Substitutions in an antibody Fv against a bacterial DUF6948 domain-containing protein

Target sequence, possibly a single domain of the protein: MIGKTCIIRTNSAGVFLGTVKERKGKEVLLTDARRIWYWDGAATLSQLANEGTSKPGNCKFPAPVAEVLLTEAIEIIPATEAAIASIAAVPAWKK

Starting Fv, numbered sequentially along each chain: VH: QVQLQQPGAELVKPGASVKLSCKASGYDFTYSSMHWVKQRPGRGLEWIGRIIPVYNSRAYNEKFKSKATLQVDKPSSTAYMQLSSLTSEDSAVYYCARVVYSHHYQFVYWGQGTTLTVSS VL: QAVVTQESALTTSPGETVTLTCRSSTGAITTSNGPNWVQEKPDHLFTGLIGGTSNRIPGVPARFSGSLIGDKAALTITGGQTEDEAIYFCALLYGSTWVFGGGTKLTVL

Co-folded model of the target and the binder:
Amino acid sequence: MIGKTCIIRTNSAGVFLGTVKERKGKEVLLTDARRIWYWDGAATLSQLANEGTSKPGNCKFPAPVAEVLLTEAIEIIPATEAAIASIAAVPAWKK
Amino acid sequence: QVQLQQPGAELVKPGASVKLSCKASGYDFTYSSMHWVKQRPGRGLEWIGRIIPVYNSRAYNEKFKSKATLQVDKPSSTAYMQLSSLTSEDSAVYYCARVVYSHHYQFVYWGQGTTLTVSS
Amino acid sequence: QAVVTQESALTTSPGETVTLTCRSSTGAITTSNGPNWVQEKPDHLFTGLIGGTSNRIPGVPARFSGSLIGDKAALTITGGQTEDEAIYFCALLYGSTWVFGGGTKLTVL
């Protein structure tokens, strides 16, 4: 997992896409992490990690943060090349 | 309008390293992938790798994993490829290319290439 | 390692239709390979034409079309013009690795 771009679900802090820098127990340090606040165009995180989104305009993904330490990761899914490219193409959501 | 600006030529000695640049303008550099391609006469095109700036995500052709290192500088919208331990086999034209994804990949814009000459 | 094969050279005439092909050593080409077509003109001038099998890049003339034909990817130039004389490369995606074909030199006489 180290050095791979993954989708991470946390117990209570939501879902992220980011590059795994470090892991220790349930803790995951991500670089260039983008919160997946809301997604559409995929039935599950498994589909999102394998295929990306078919509805990028409906997704709400803010601009990335340089680092985030996730203190309670519950699943870590490596993203495919297609998924990484698809998620990258979603415009930054901001108010 | 989209532009990918590369230096026209680089001359380096065998054994050295070189850092080739590709300055992008006219699009959102952070959210679009940058690919690098090698061209030698009679040898066609070889894909070296790509970097997606927003995730700092890199993928390499296995042939080039120990030769090339891809980097970006987001504030300057500039992609870099470092080539190490240069030999005459590294003499080539190197292109950067913007590849976009919207349900499918498209190599939409190409730089004009940097001619690298490795000569003693 | 996958090998992508193209005709080395083809000749056509202005106004004629010509089809260039791209074959994968691993089997039939599918949309998962994301066939791309790129044109090279003199002085290293590269222009993207087609991506995702059949999707024309904006600004590319309508005479260029892409398709899958049998096991192969194809670039068709309908009503070719003298300025279409160039080298044409296909590129296929295998996992996260792109592989280019050897290029087809198209001569327009």

All structures and effects on binding described here are computed estimates, untested by experiment.

Round 1. Problem: With the starting design as the reference, what does heavy-chain Y31->K/Y105->S do? Solution: Predicted affinity is lower. The substitutions remove aromatic rings from CDR-H1 and CDR-H3, but neither the starting design nor the variant has a reliable placement on the target, so contacts cannot explain the drop.

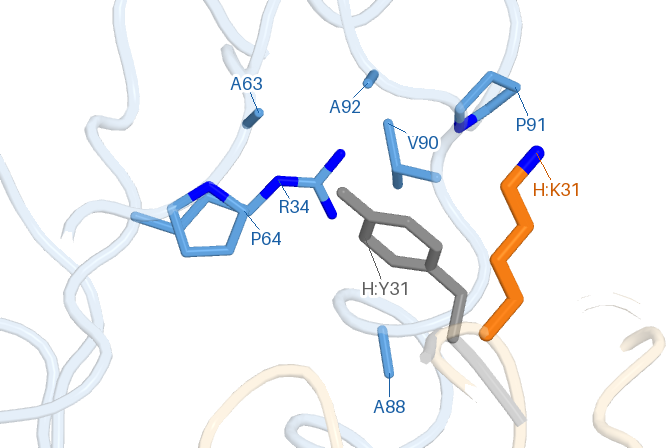
Heavy-chain Y31->K with target R34, P64 and A92, showing the old side chain in gray, the new one in orange and target residues in blue. In every panel, a dashed line is a polar contact in that particular model; the description keeps to bonds found in a majority of the models.

Round 2. Problem: How does heavy-chain Y55->N/Y105->R compare? Solution: It ranks lower. A small amide replaces the CDR-H2 ring and a positive charge replaces the CDR-H3 ring. The binding mode remains uncertain, and the starting design stays the reference.

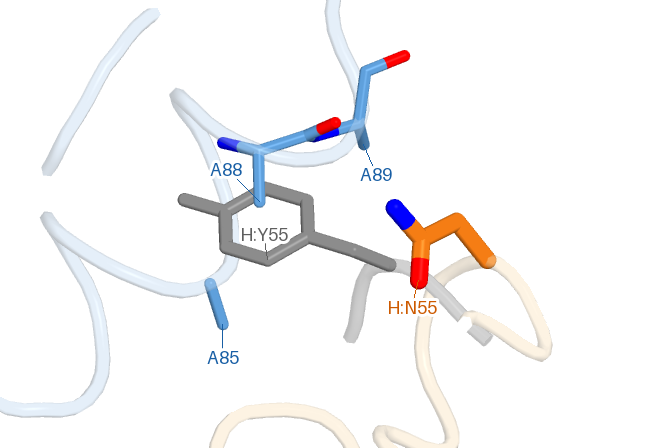
Heavy-chain Y55->N with target A85, A88 and A89, the old binder superimposed on the new pose.

Round 3. Problem: What follows from heavy-chain V54->I/S57->I in CDR-H2? Solution: Predicted affinity decreases. Both side chains become larger and more hydrophobic, yet the Fv still finds no well-defined position on the target.

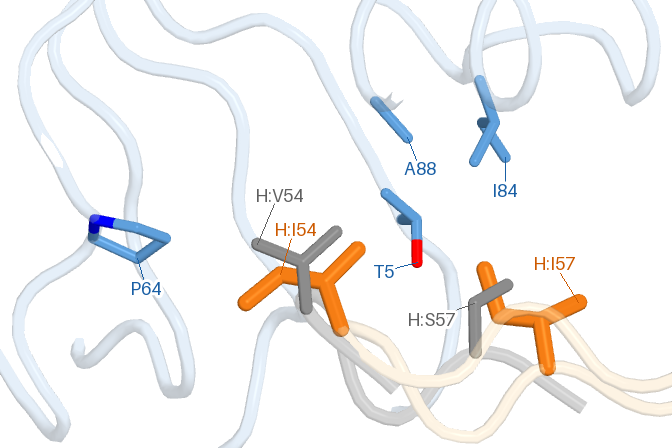
Heavy-chain V54->I/S57->I with target T5, P64, I84 and A88.

Round 4. Problem: What is the effect of heavy-chain Y55->G with light-chain S96->D? Solution: The pair is expected to hurt. CDR-H2 loses a whole side chain and CDR-L3 gains a negative charge. With the placement unresolved, no particular contact can be blamed.

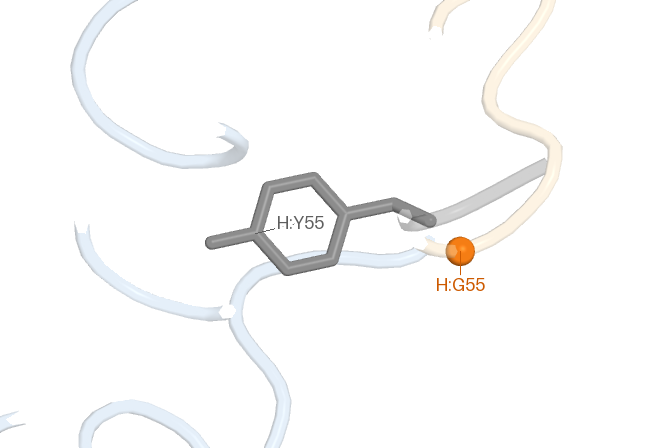
Heavy-chain Y55->G, the old binder superimposed on the new pose, with no target residue near enough to draw.

Round 5. Problem: How does the Fv respond to heavy-chain R50->W/Y101->F? Solution: The variant ranks lower. A charge in CDR-H2 gives way to a bulky ring, and CDR-H3 loses a hydroxyl. Again the model offers no dependable interface to interpret.

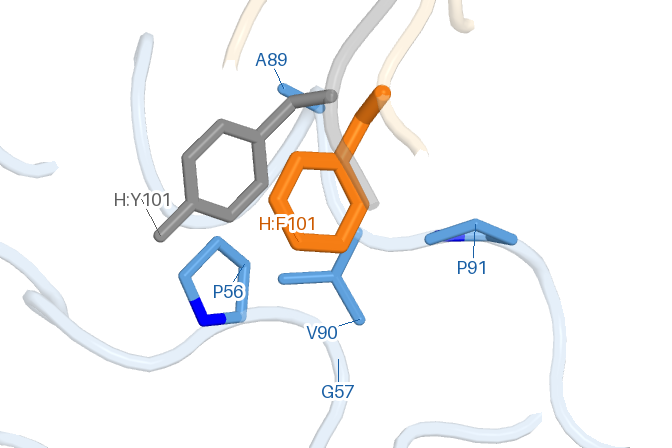
Heavy-chain Y101->F with target P56, A89, V90 and P91, the old binder superimposed on the new pose.

Round 6. Problem: What about heavy-chain Y101->I with light-chain G95->L? Solution: Predicted affinity is lower. Branched hydrophobic side chains in CDR-H3 and CDR-L3 leave the binding mode unsettled, and the starting design remains the reference.

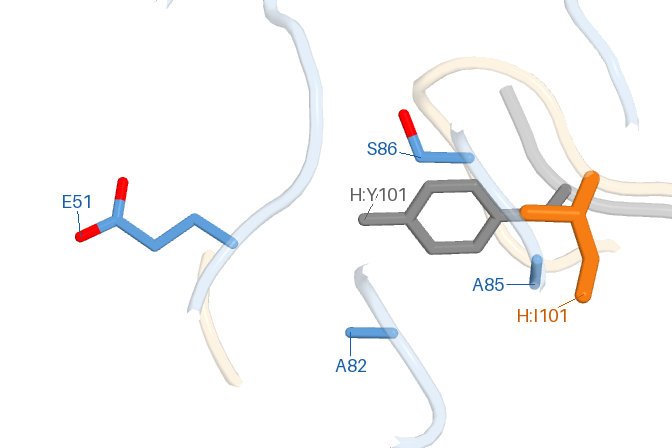
Heavy-chain Y101->I with target E51, A82, A85 and S86.

Round 7. Problem: What does heavy-chain Y55->F/V108->A do? Solution: Predicted affinity increases, and this variant becomes the reference. The Fv now has a well-defined placement, with heavy-chain F55 in CDR-H2 resting against target L17 on a strand, R34 in a loop, and I84, I87 and A88 on a helix. This largely nonpolar patch plausibly suits a ring with no hydroxyl to bury. Heavy-chain A108 in CDR-H3 makes no consistent target contact, though it may contribute indirectly.

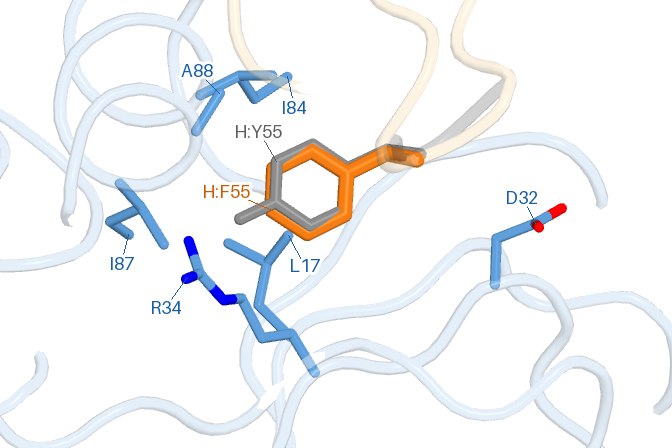
Heavy-chain Y55->F with target L17, R34, I84, I87 and A88.

Round 8. Problem: How does heavy-chain Y31->K/I52->V fare? Solution: Predicted affinity is essentially unchanged, so the reference is kept. Heavy-chain Y31 lies against target R34, whereas the lysine lies against A89. In CDR-H2, the shorter valine preserves the contact with target I84. Elsewhere, heavy-chain F55 loses target I84 and heavy-chain Y105 loses target A85, with little apparent net cost.

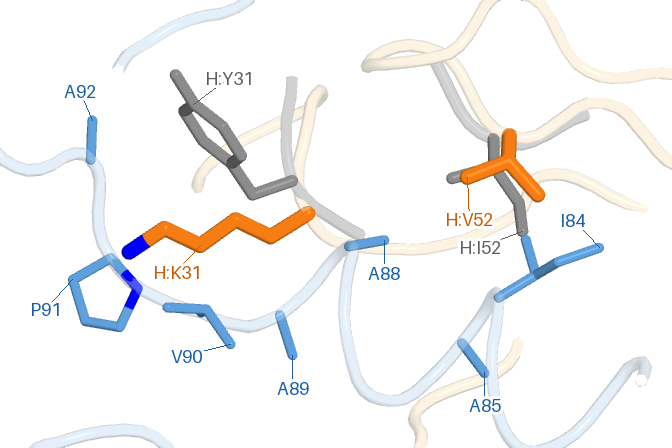
Heavy-chain Y31->K/I52->V with target I84, A85, A89 and A92.

Round 9. Problem: What happens with heavy-chain N56->I/Y101->K? Solution: Predicted affinity is much lower. In the reference, heavy-chain N56 meets target D32, and heavy-chain Y101 covers A85 and S86 on the target helix. The variant has no reliable placement. Isoleucine cannot hydrogen-bond to an aspartate through its side chain, and lysine lacks a flat face to lay on the helix, so either could be responsible.

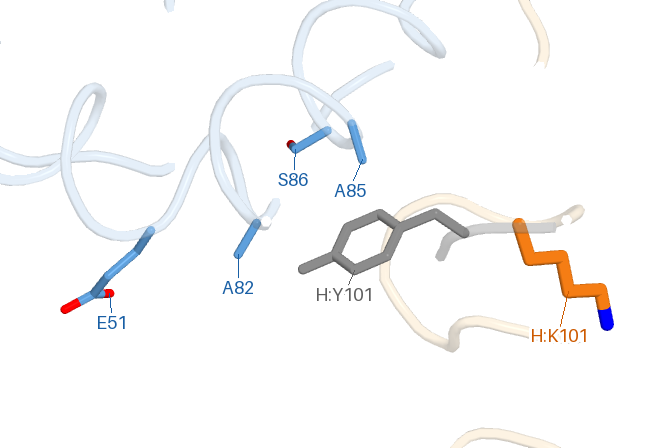
Heavy-chain Y101->K with target E51, A82, A85 and S86.

Round 10. Problem: What does heavy-chain F55->N/N56->R do in CDR-H2? Solution: It ranks far lower, and the defined binding mode disappears. A small polar amide is probably a poor replacement for the ring against target L17, I84, I87 and A88. Arginine could in principle pair with target D32, which heavy-chain N56 contacts, but its own effect cannot be separated here.

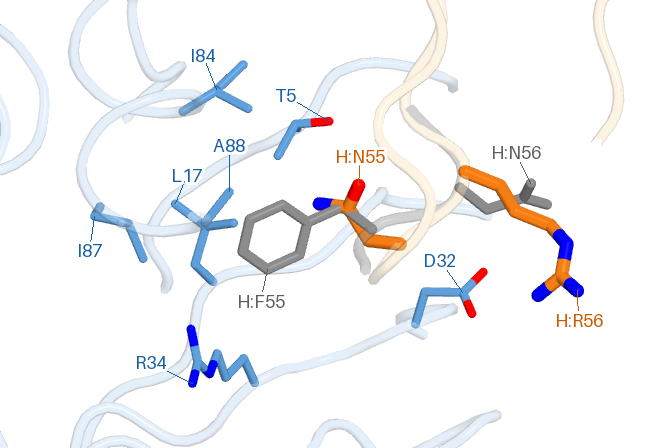
Heavy-chain F55->N/N56->R with target L17, D32, R34 and I84, the variant superimposed on the earlier design's pose.

Round 11. Problem: And heavy-chain I52->F/F55->D? Solution: Predicted affinity decreases sharply. Both original residues contact target I84, and the variant cannot be placed with confidence. Aspartate would bring a charge to the mostly nonpolar patch, while the larger ring at heavy-chain position 52 might crowd the helix. The reference stays.

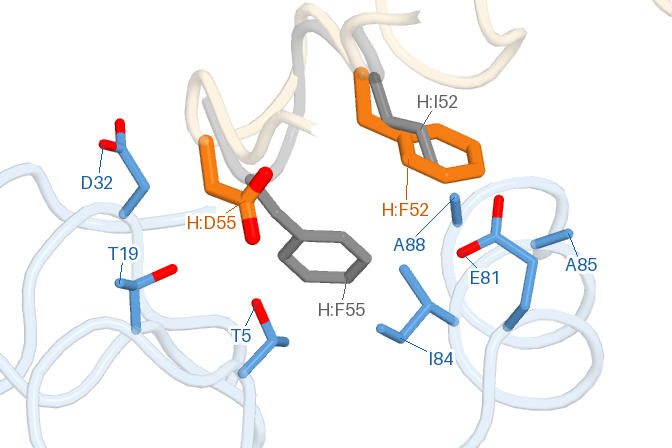
Heavy-chain I52->F/F55->D with target D32, I84, A85 and A88, the variant superimposed on the earlier design's pose.

Round 12. Problem: What is the effect of heavy-chain S33->T/S57->L? Solution: Predicted affinity is much higher, making this the new reference. Heavy-chain S57 only grazes target T5 and I84, whereas leucine settles against T5 on its strand. In CDR-H1, threonine brushes target A85, where serine has no lasting contact. Heavy-chain F55 gains target P64, and heavy-chain Y101 gains a hydrogen bond to the backbone of target E51. Heavy-chain Y105 moves its hydrogen bond from the backbone of target E81 to the side chain. Meanwhile, target D32 loses its close contact with heavy-chain N56 and its salt bridge with heavy-chain K74. The benefit may come from this broader reseating. Since isoleucine at heavy-chain position 57 is part of a lower-ranking pair in round 3, hydrophobicity alone may not be enough.

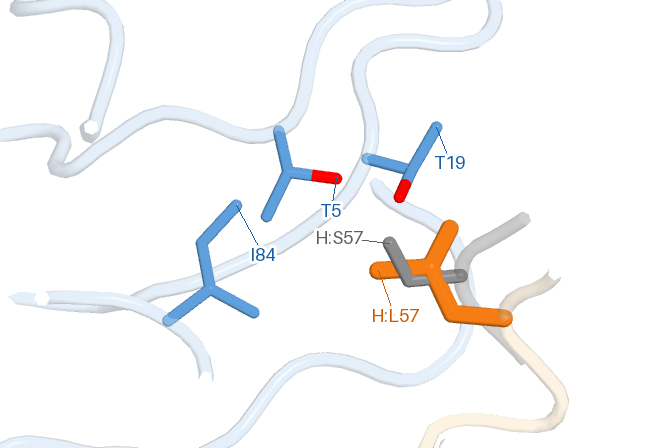
Heavy-chain S57->L with target T5, T19 and I84.

Round 13. Problem: How does heavy-chain Y31->W with light-chain S96->K compare? Solution: It ranks far lower and is set aside. Tryptophan keeps the tyrosine's contacts with target R34 and A92 and adds A63 and P64, while heavy-chain F55 loses target I84. The light-chain lysine, like the serine, only skims target E81 and forms no salt bridge. These contacts do not explain so large a drop, but they show that wider contact need not mean higher predicted affinity.

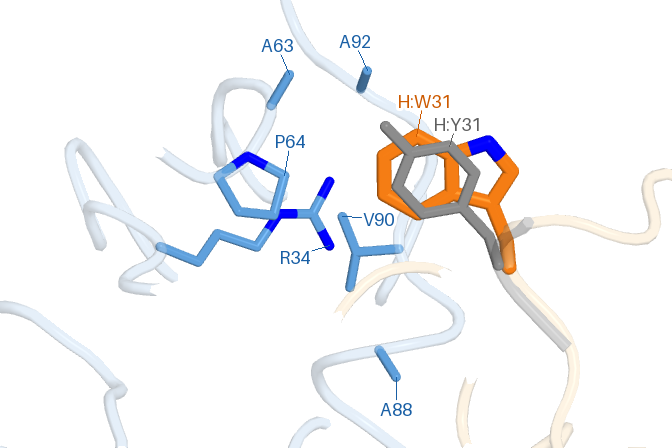
Heavy-chain Y31->W with target R34, A63, P64 and A92.

Round 14. Problem: What comes of heavy-chain N56->H/H104->K? Solution: The pair is expected to help and is carried forward. Heavy-chain N56 is by now only loosely in touch with target D32, while histidine lies against it and forms a hydrogen bond. A ring bearing an NH donor plausibly suits this acidic loop residue. Neither residue at heavy-chain position 104 in CDR-H3 contacts the target consistently, although neighboring Y105 gains target A82, so both substitutions may matter.

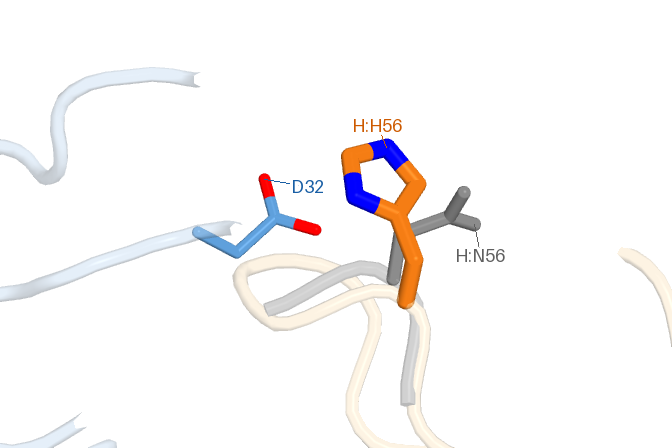
Heavy-chain N56->H with target D32.

Round 15. Problem: What does heavy-chain P53->I/H103->R do? Solution: The variant ranks higher and becomes the reference. Neither proline nor isoleucine at the CDR-H2 position holds a target contact, and the CDR-H3 arginine only brushes target T53 and S54, as histidine does. Heavy-chain I52 gains contact with target I84. Removing the adjacent proline may let the loop fit better, but direct contacts do not account for the improvement.

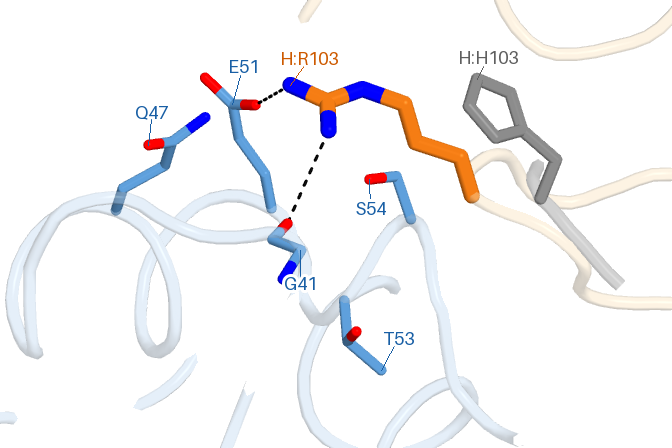
Heavy-chain H103->R with target E51, T53 and S54.

Round 16. Problem: How does heavy-chain Y31->F/Y101->G fare? Solution: Predicted affinity decreases, and the reference stands. Phenylalanine retains target R34 and A92 and adds P64. Heavy-chain Y101 covers target A82, A85 and S86 and hydrogen-bonds to the A82 backbone, whereas glycine merely grazes A89. The backbone of heavy-chain S102 gains a hydrogen bond to target S86, and heavy-chain R103 settles against target E51 and T53. These gains probably fail to make up for the missing ring, though neither substitution is tested alone.

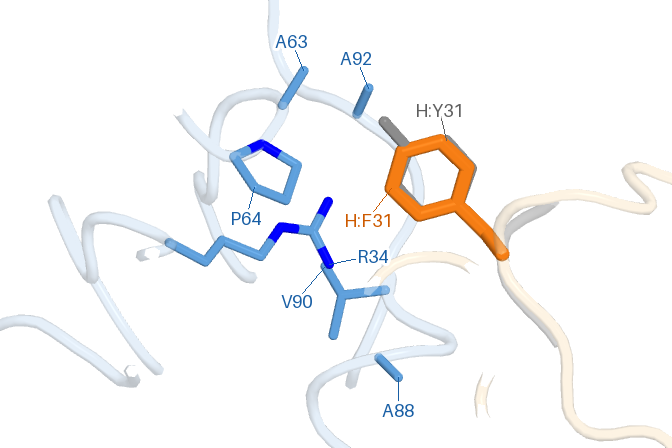
Heavy-chain Y31->F with target R34, P64 and A92.

The best design overall comes from round 15 and ranks far above the start, with a confidently modeled interface. It carries heavy-chain S33->T/P53->I/Y55->F/N56->H/S57->L/H103->R/H104->K/V108->A and an unchanged light chain.

Final Fv: VH: QVQLQQPGAELVKPGASVKLSCKASGYDFTYSTMHWVKQRPGRGLEWIGRIIIVFHLRAYNEKFKSKATLQVDKPSSTAYMQLSSLTSEDSAVYYCARVVYSRKYQFAYWGQGTTLTVSS VL: QAVVTQESALTTSPGETVTLTCRSSTGAITTSNGPNWVQEKPDHLFTGLIGGTSNRIPGVPARFSGSLIGDKAALTITGGQTEDEAIYFCALLYGSTWVFGGGTKLTVL

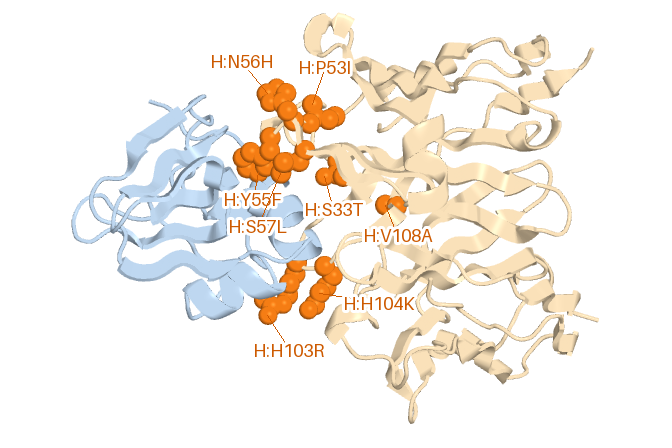
The final complex, with the target in pale blue, the binder in pale orange and side chains that differ from the start as orange spheres.

What does this target want from a binder? The predictions favor covering its helix from E81 to A89 with CDR-H2 and CDR-H3, although the paired substitutions leave individual contributions uncertain. At the center, they favor a nonpolar ring, heavy-chain F55, against target L17, R34, P64, I84 and A88. Aliphatic side chains surround it: heavy-chain I52 on target I84 and A85, V54 on P64 and A88, and L57 on T5. Tyrosines suit heavy-chain positions 101 and 105, where they pack on the helix and hydrogen-bond to the target's A82 backbone and E81, respectively. Heavy-chain Y31 rests on target R34 and A92, though lysine is tolerated there in round 8.

The favored design also gives the target's acidic residues polar partners. Heavy-chain H56 hydrogen-bonds to target D32, and heavy-chain R50 forms a salt bridge with target E81, which light-chain L93 and S96 also flank.

The predictions argue against small or charged residues at heavy-chain position 55 and against replacing heavy-chain Y101 or Y105, since every pair containing such a substitution ranks lower. They also counsel caution with bulky rings such as heavy-chain W31 or F52, and with a charge at light-chain position 96.